The target is a bacterial general stress protein.

Target sequence: MDSINRNQPEDNRRDLSATDATARIRDMSDDAGSCFFCTTPLPGSDTGGTRPMSIKQADDTGALWFLSAADSHKNAEIEADPNVRLFLQASKHAGFLVLDGHATISRDRDRIEALWSPVMKTWFTEGKDDPRITVIRVQPVAGYYWDNKHGDFVAATKMAIGAAIGKTLDDSIEGTVAP

Starting design, a 65-residue minibinder: EEEEEEEEQEELKEKFKEFMFSNIAFLSRSPSPGFISLLPRVLPIFRRAQTMSVKEVARLFELGF

All structures and binding outcomes here are computed predictions, and none has been measured.

## Mutant 1: helices 1 and 3

F19Q, M20Y and N23H change a stretch of helix 1 that rests on target Phe36, with Phe19 also reaching target Ser34 and Cys35, and Asn23 target Phe96. In helix 3, F61Y replaces a residue that lies against target Ser34 and hydrogen-bonds through its backbone to target Ser54.

The predicted outcome is a greatly destabilized complex, so the starting sequence remains the working design. The mutant cannot be placed reliably on the target. Lost hydrophobic cover over target Phe36 is one possible cause.

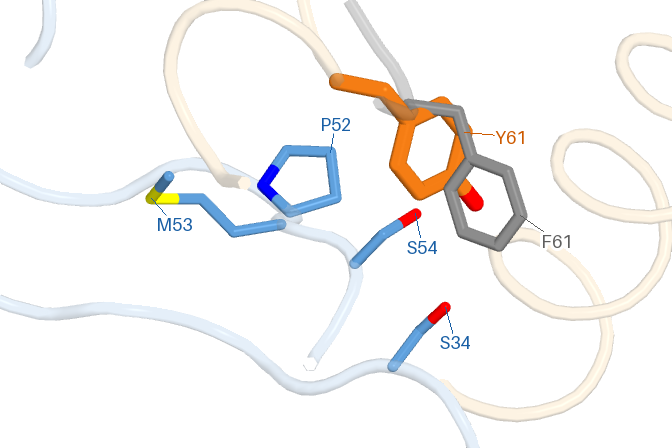
F61Y laid onto the earlier design's pose near target Ser34, Pro52, Met53 and Ser54, with the old side chain gray, the new one orange and target residues blue. These views use one predicted model apiece and draw its polar contacts as dashes; the discussion ignores those that don't recur across predictions.

## Mutant 2: all three helices

E5Q changes a helix 1 residue that grazes target Thr122. R41I, in helix 2, replaces an arginine that touches and hydrogen-bonds to target Thr50, and F61W enlarges the ring beside target Ser34.

According to the structural model, binding decreases, and the swaps are dropped. The binder's position is uncertain, though isoleucine cannot make arginine's side-chain hydrogen bond and tryptophan may be too bulky.

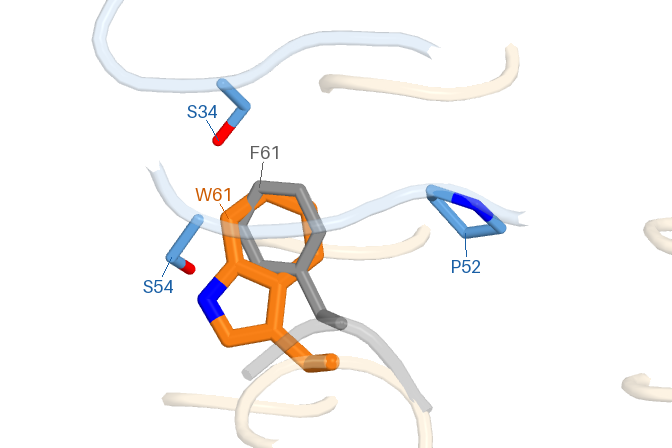
F61W beside target Ser34, Pro52 and Ser54.

## Mutant 3: tyrosines and a serine

E8Y replaces a helix 1 glutamate that contacts target Val119 and bonds to its backbone. N23Y and V42S (helix 2) alter neighbors of target Phe36. F65Y changes the last residue, which lies against target Thr47 and Arg51 and bonds through its backbone to target Lys74.

The predicted grip loosens sharply, and the working design stands. No dependable binding mode emerges, so the contacts cannot assign blame.

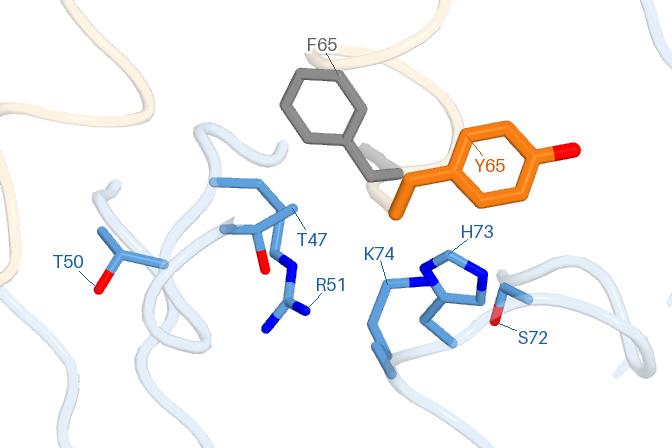
F65Y among target Thr47, Thr50, Arg51, Ser72, His73 and Lys74.

## Mutant 4: position 41

R41F puts an aromatic ring in place of the arginine bonded to target Thr50.

The swap seems to diminish predicted affinity and is not kept. Phe41 touches target Gly48 and Thr50 without the hydrogen bond, and the backbone of binder Phe65 switches partners from target Lys74 to Arg51. The ring apparently does not repay the polar contacts given up.

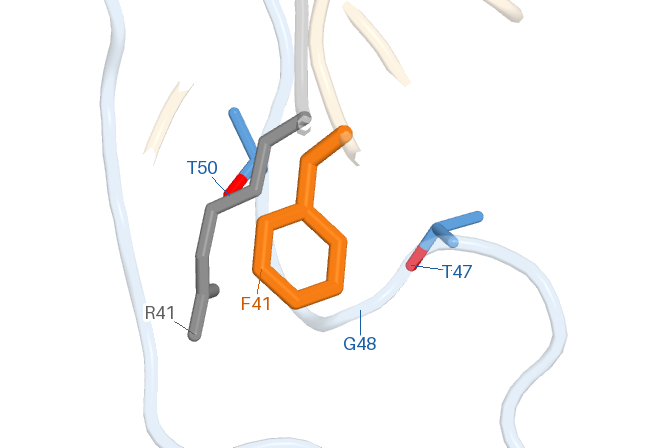
R41F near target Thr47, Gly48 and Thr50.

## Mutant 5: position 27

L27V shortens a helix 1 side chain that rests on target Phe96.

The computed verdict is detrimental, so Leu27 stays. Valine only brushes the target ring, and binder Leu63 loses touch with target Leu67. Leucine's extra reach probably matters, and beta-branched valine is also less comfortable in a helix.

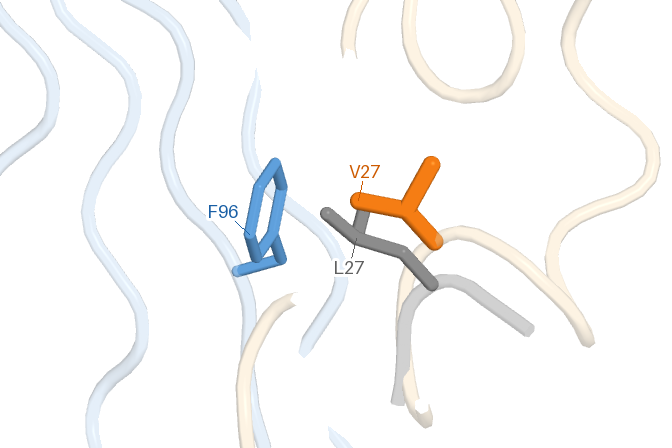
L27V facing target Phe96.

## Mutant 6: the C-terminus

F65N replaces the terminal ring lying against target Thr47 and Arg51 with a small amide.

Taken alone, this mutant is predicted to bind more tightly, and it becomes the working design. Asn65 gives up the ring's contacts and forms a backbone-to-backbone hydrogen bond with target Lys74. A small polar residue may let the chain end settle more easily against this polar patch.

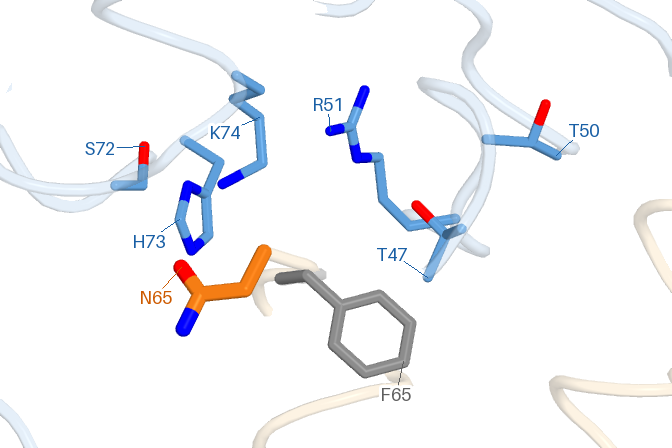
F65N among target Thr47, Thr50, Arg51, Ser72, His73 and Lys74.

## Mutant 7: positions 22, 23, 55 and 60

In helix 1, S22N changes a serine bonded to target Gln89, and N23L the asparagine on target Phe36. In helix 3, K55Y and L60I replace residues touching target Thr122 and Pro52, respectively.

The modelled complex is strongly destabilized, and nothing carries forward. Asn22 keeps the bond, Leu23 moves to target Phe96, Tyr55 adds target Trp123, and Ile60 stays on target Pro52. However, the binder shifts: its Phe19 leaves target Ser34, and its Phe61 loses a hydrogen bond to target Ser54. That displacement may outweigh the local gains.

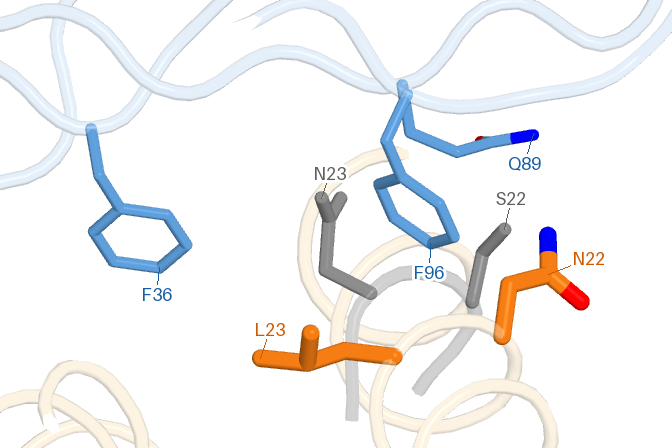
N23L and S22N near target Phe36, Gln89 and Phe96.

## Mutant 8: around the first loop

F26W enlarges a helix 1 ring that sits on target Phe96. S32D changes a loop residue with no consistent partner, and L38H replaces a helix 2 leucine against target Phe87.

The model indicates decreased binding, leaving the working design as it is. Trp26 adds target Trp146, which Asp32 just skims, and His38 touches target Cys38 and Phe87. These added contacts do not explain the decline.

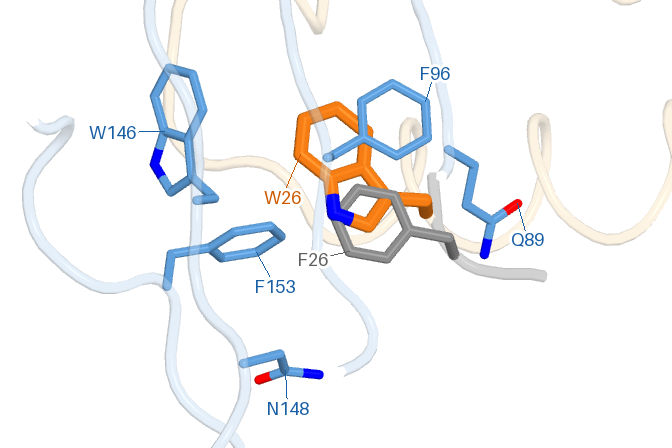
F26W near target Gln89, Phe96, Trp146, Asn148 and Phe153.

## Mutant 9: positions 9, 30 and 62

Q9L replaces a helix 1 glutamine now only grazing target Thr122, and S30R a loop serine with no stable contact. E62L removes a helix 3 glutamate that bonds to target Ser54, forms a salt bridge with target Lys56 and touches target Met120 and Trp123.

The predicted grip tightens, and all three swaps enter the working design. Leu9 and Leu62 both meet target Trp123, as does binder Lys55, while Arg30 lightly reaches target Asn148 and Asp152. Burying the tryptophan plausibly outweighs the lost salt bridge, although no swap is tested separately.

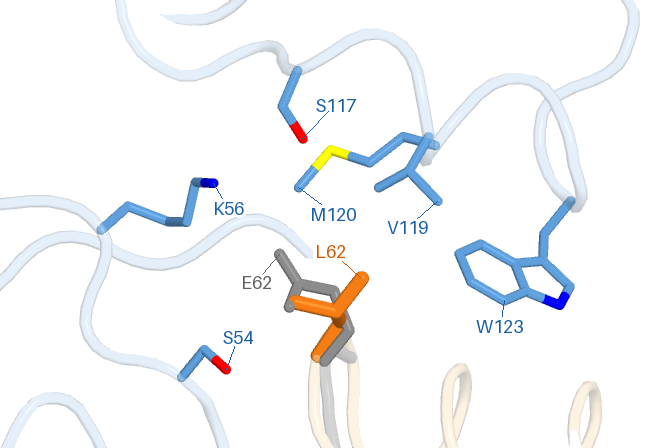
E62L near target Ser54, Lys56, Met120 and Trp123.

## Mutant 10: positions 26, 38 and 41

F26W, L38H and R41F come together here. The old side chains touch target Gln89 and Phe96 (Phe26), target Phe87 (Leu38) and target Thr50 (Arg41).

The set seems to diminish predicted affinity greatly and is discarded. Trp26 keeps the same partners, His38 adds target Cys38 and a hydrogen bond to target Thr50, and Phe41 touches only target Gly48. Binder Ser22 loses its bond to target Gln89, and binder Phe35 leaves target Trp146. R41F, unfavorable by itself earlier, may contribute.

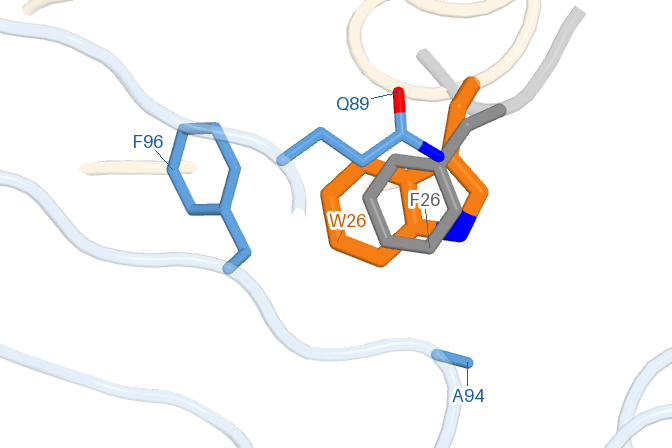
F26W beside target Gln89, Ala94 and Phe96.

## Mutant 11: position 42

V42T substitutes a hydroxyl for one methyl of the helix 2 valine on target Phe36.

The computed verdict is detrimental, and Val42 is retained. Threonine keeps the contact but gains no hydrogen bond to the target. With shape nearly unchanged, the likely cost is a polar group in a hydrophobic spot.

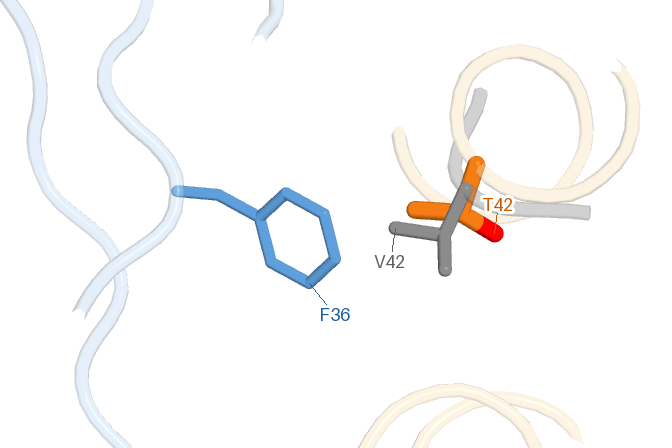
V42T against target Phe36.

## Mutant 12: positions 41, 61 and 63

R41G removes the side chain on target Thr50, and F61I replaces the ring by target Ser34. L63Y enlarges a helix 3 leucine that contacts target Leu67 and Phe124 and bonds through its backbone to target Lys74.

This mutant is expected to bind far less tightly than the working design and is set aside. The model finds no convincing placement. Glycine could weaken helix 2, and tyrosine could overfill the leucine's pocket.

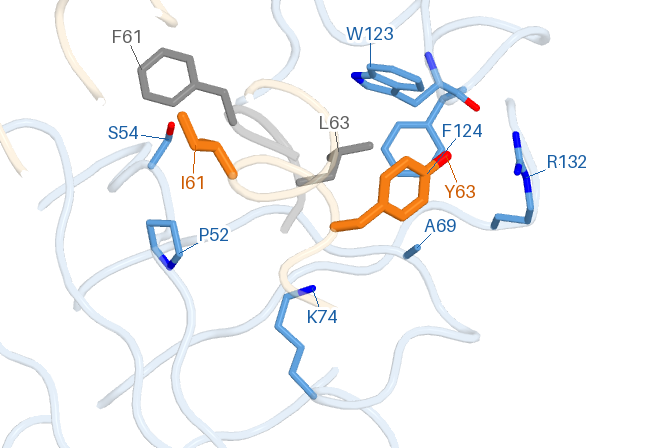
L63Y and F61I near target Pro52, Ser54, Ala69, Lys74, Trp123 and Phe124.

## Mutant 13: position 26

F26L exchanges the ring against target Gln89 and Phe96 for a smaller aliphatic side chain.

The predicted outcome is a less stable complex, so Phe26 stays. Leucine keeps both partners, and binder Asn23 even gains a hydrogen bond to target Gln89. The contacts alone give no explanation, but a broad aromatic face may cover this surface better.

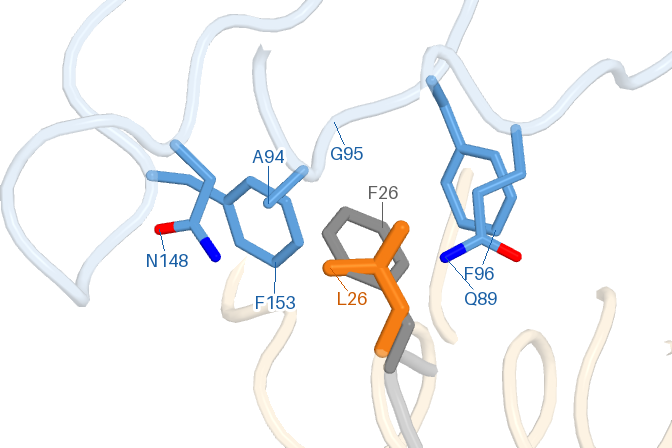
F26L near target Gln89, Ala94, Gly95 and Phe96.

## Mutant 14: positions 12, 58, 60 and 61

L12E puts a charge where helix 1 meets target Val119. In helix 3, A58Q, L60I and F61L change residues touching target Trp123, Pro52 and Ser34, respectively.

According to the model, binding falls steeply, and the swaps are rejected. The binder has no well-defined position. A charge beside valine or crowding at the tryptophan could each be responsible.

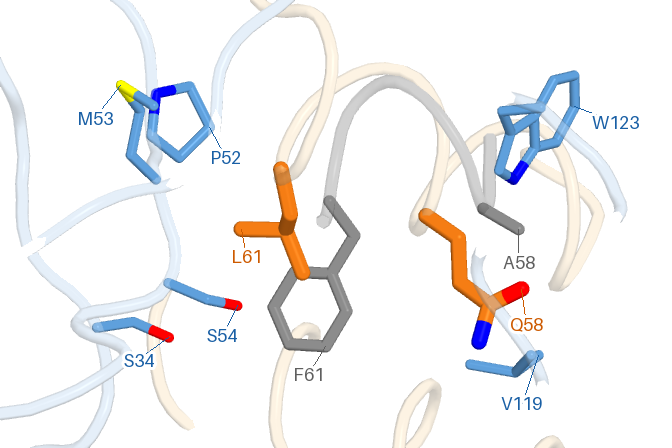
F61L and A58Q near target Ser34, Pro52, Ser54, Val119 and Trp123.

## Mutant 15: position 23

N23Y, now by itself, replaces the small amide on target Phe36 with a large ring.

The modelled grip loosens greatly, and Asn23 remains. Yet tyrosine touches target Phe36, Phe87, Leu88, Gln89 and Phe96 and hydrogen-bonds to the target backbone at 87 to 89. More contact need not mean a better fit: the ring may be wedged into too little space. This swap could also account for much of mutant 3's result.

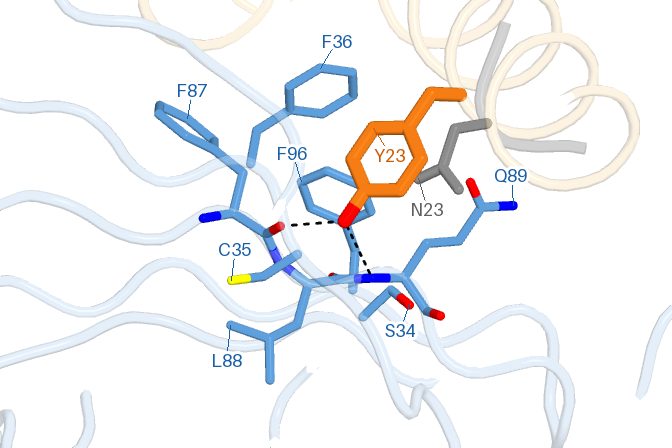
N23Y among target Phe36, Phe87, Leu88, Gln89 and Phe96.

## Mutant 16: the first loop and its flanks

F26W, S32D and L38H return with F35L, which shrinks a helix 2 ring lying on target Phe96 and Trp146. Beforehand, Phe26 touches target Gln89 and Phe96, Leu38 touches target Phe87, and Ser32 has no regular partner.

The combination seems to enhance predicted affinity and becomes the working design. Trp26 adds target Trp146 and a hydrogen bond to the backbone of target Ala94. Asp32 touches and bonds to target Trp146, Leu35 meets target Phe87 and Trp146, and His38 meets target Phe36 and Phe87. Binder Ser22 and Asn23 gain bonds to target Gln89, though contacts at binder positions 12, 41 and 45 are lost.

The smaller Leu35 may make room for Trp26. Mutant 8 also lacked Q9L, S30R and E62L, however, so F35L cannot take sole credit for the difference.

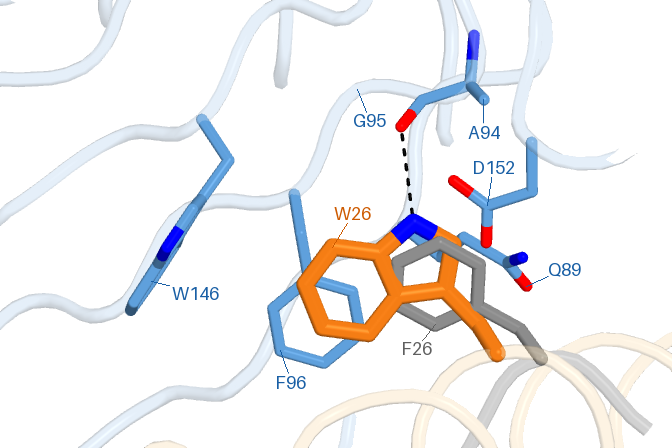
F26W near target Gln89, Ala94, Phe96, Trp146 and Asp152.

## Mutant 17: positions 16, 45 and 55

F16K charges a helix 1 position that grazes target Pro52. I45M replaces a helix 2 residue on target Phe36 and Thr50, and K55R changes the lysine along target Thr122 and Trp123.

The computed verdict is strongly detrimental, and the working design is unchanged. No trustworthy complex results. Phe16 may support the binder's own core, but these swaps cannot be separated.

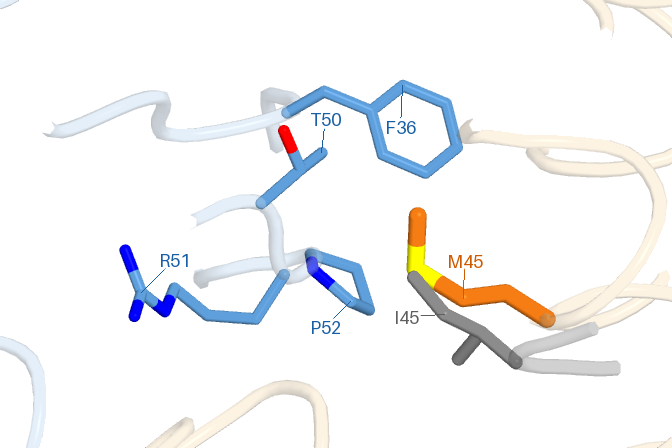
I45M near target Phe36, Thr50, Arg51 and Pro52.

## The final design

Mutant 16 is the best overall and is predicted to bind far better than the start, with a confidently modelled interface. It carries Q9L, F26W, S30R, S32D, F35L, L38H, E62L and F65N.

Final sequence: EEEEEEEELEELKEKFKEFMFSNIAWLSRRPDPGLISHLPRVLPIFRRAQTMSVKEVARLFLLGN

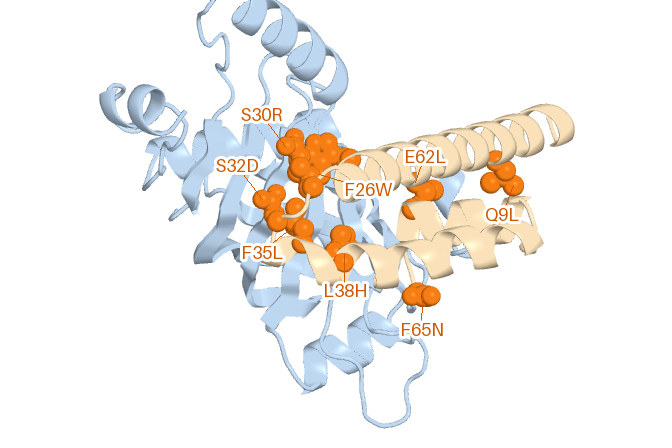
The whole final complex, with the target pale blue, the binder pale orange and side chains that differ from the start as orange spheres.

## What the target wants

The predictions favor hydrophobic cover over the target's aromatic residues. Binder Phe19, Met20, Val42 and Ile45 surround target Phe36, along with a compact Asn23. Around target Phe87, Phe96 and Trp146, they favor an aromatic at binder position 26 and leucine's reach at 27, with Trp26 and His38 succeeding only in the set that includes Asp32 and Leu35. Target Trp123 is covered by binder Leu9, Leu62 and Leu63, assisted by Lys55, Ala58 and Arg59.

Polar contacts complete the modelled fit. Binder Ser22 and Asn23 bond to target Gln89, and binder Arg30 pairs with target Asp152. The binder backbone at 61 and 62 bonds to target Ser54, and a small polar Asn65 bonds to target Arg51, His73 and Lys74.

The predictions argue against tyrosine at binder position 23, leucine at 26, valine at 27, phenylalanine at 41 and threonine at 42. Binder Phe61 is prudent to keep, since every mutant replacing it loses a reliable placement, although it is never changed alone.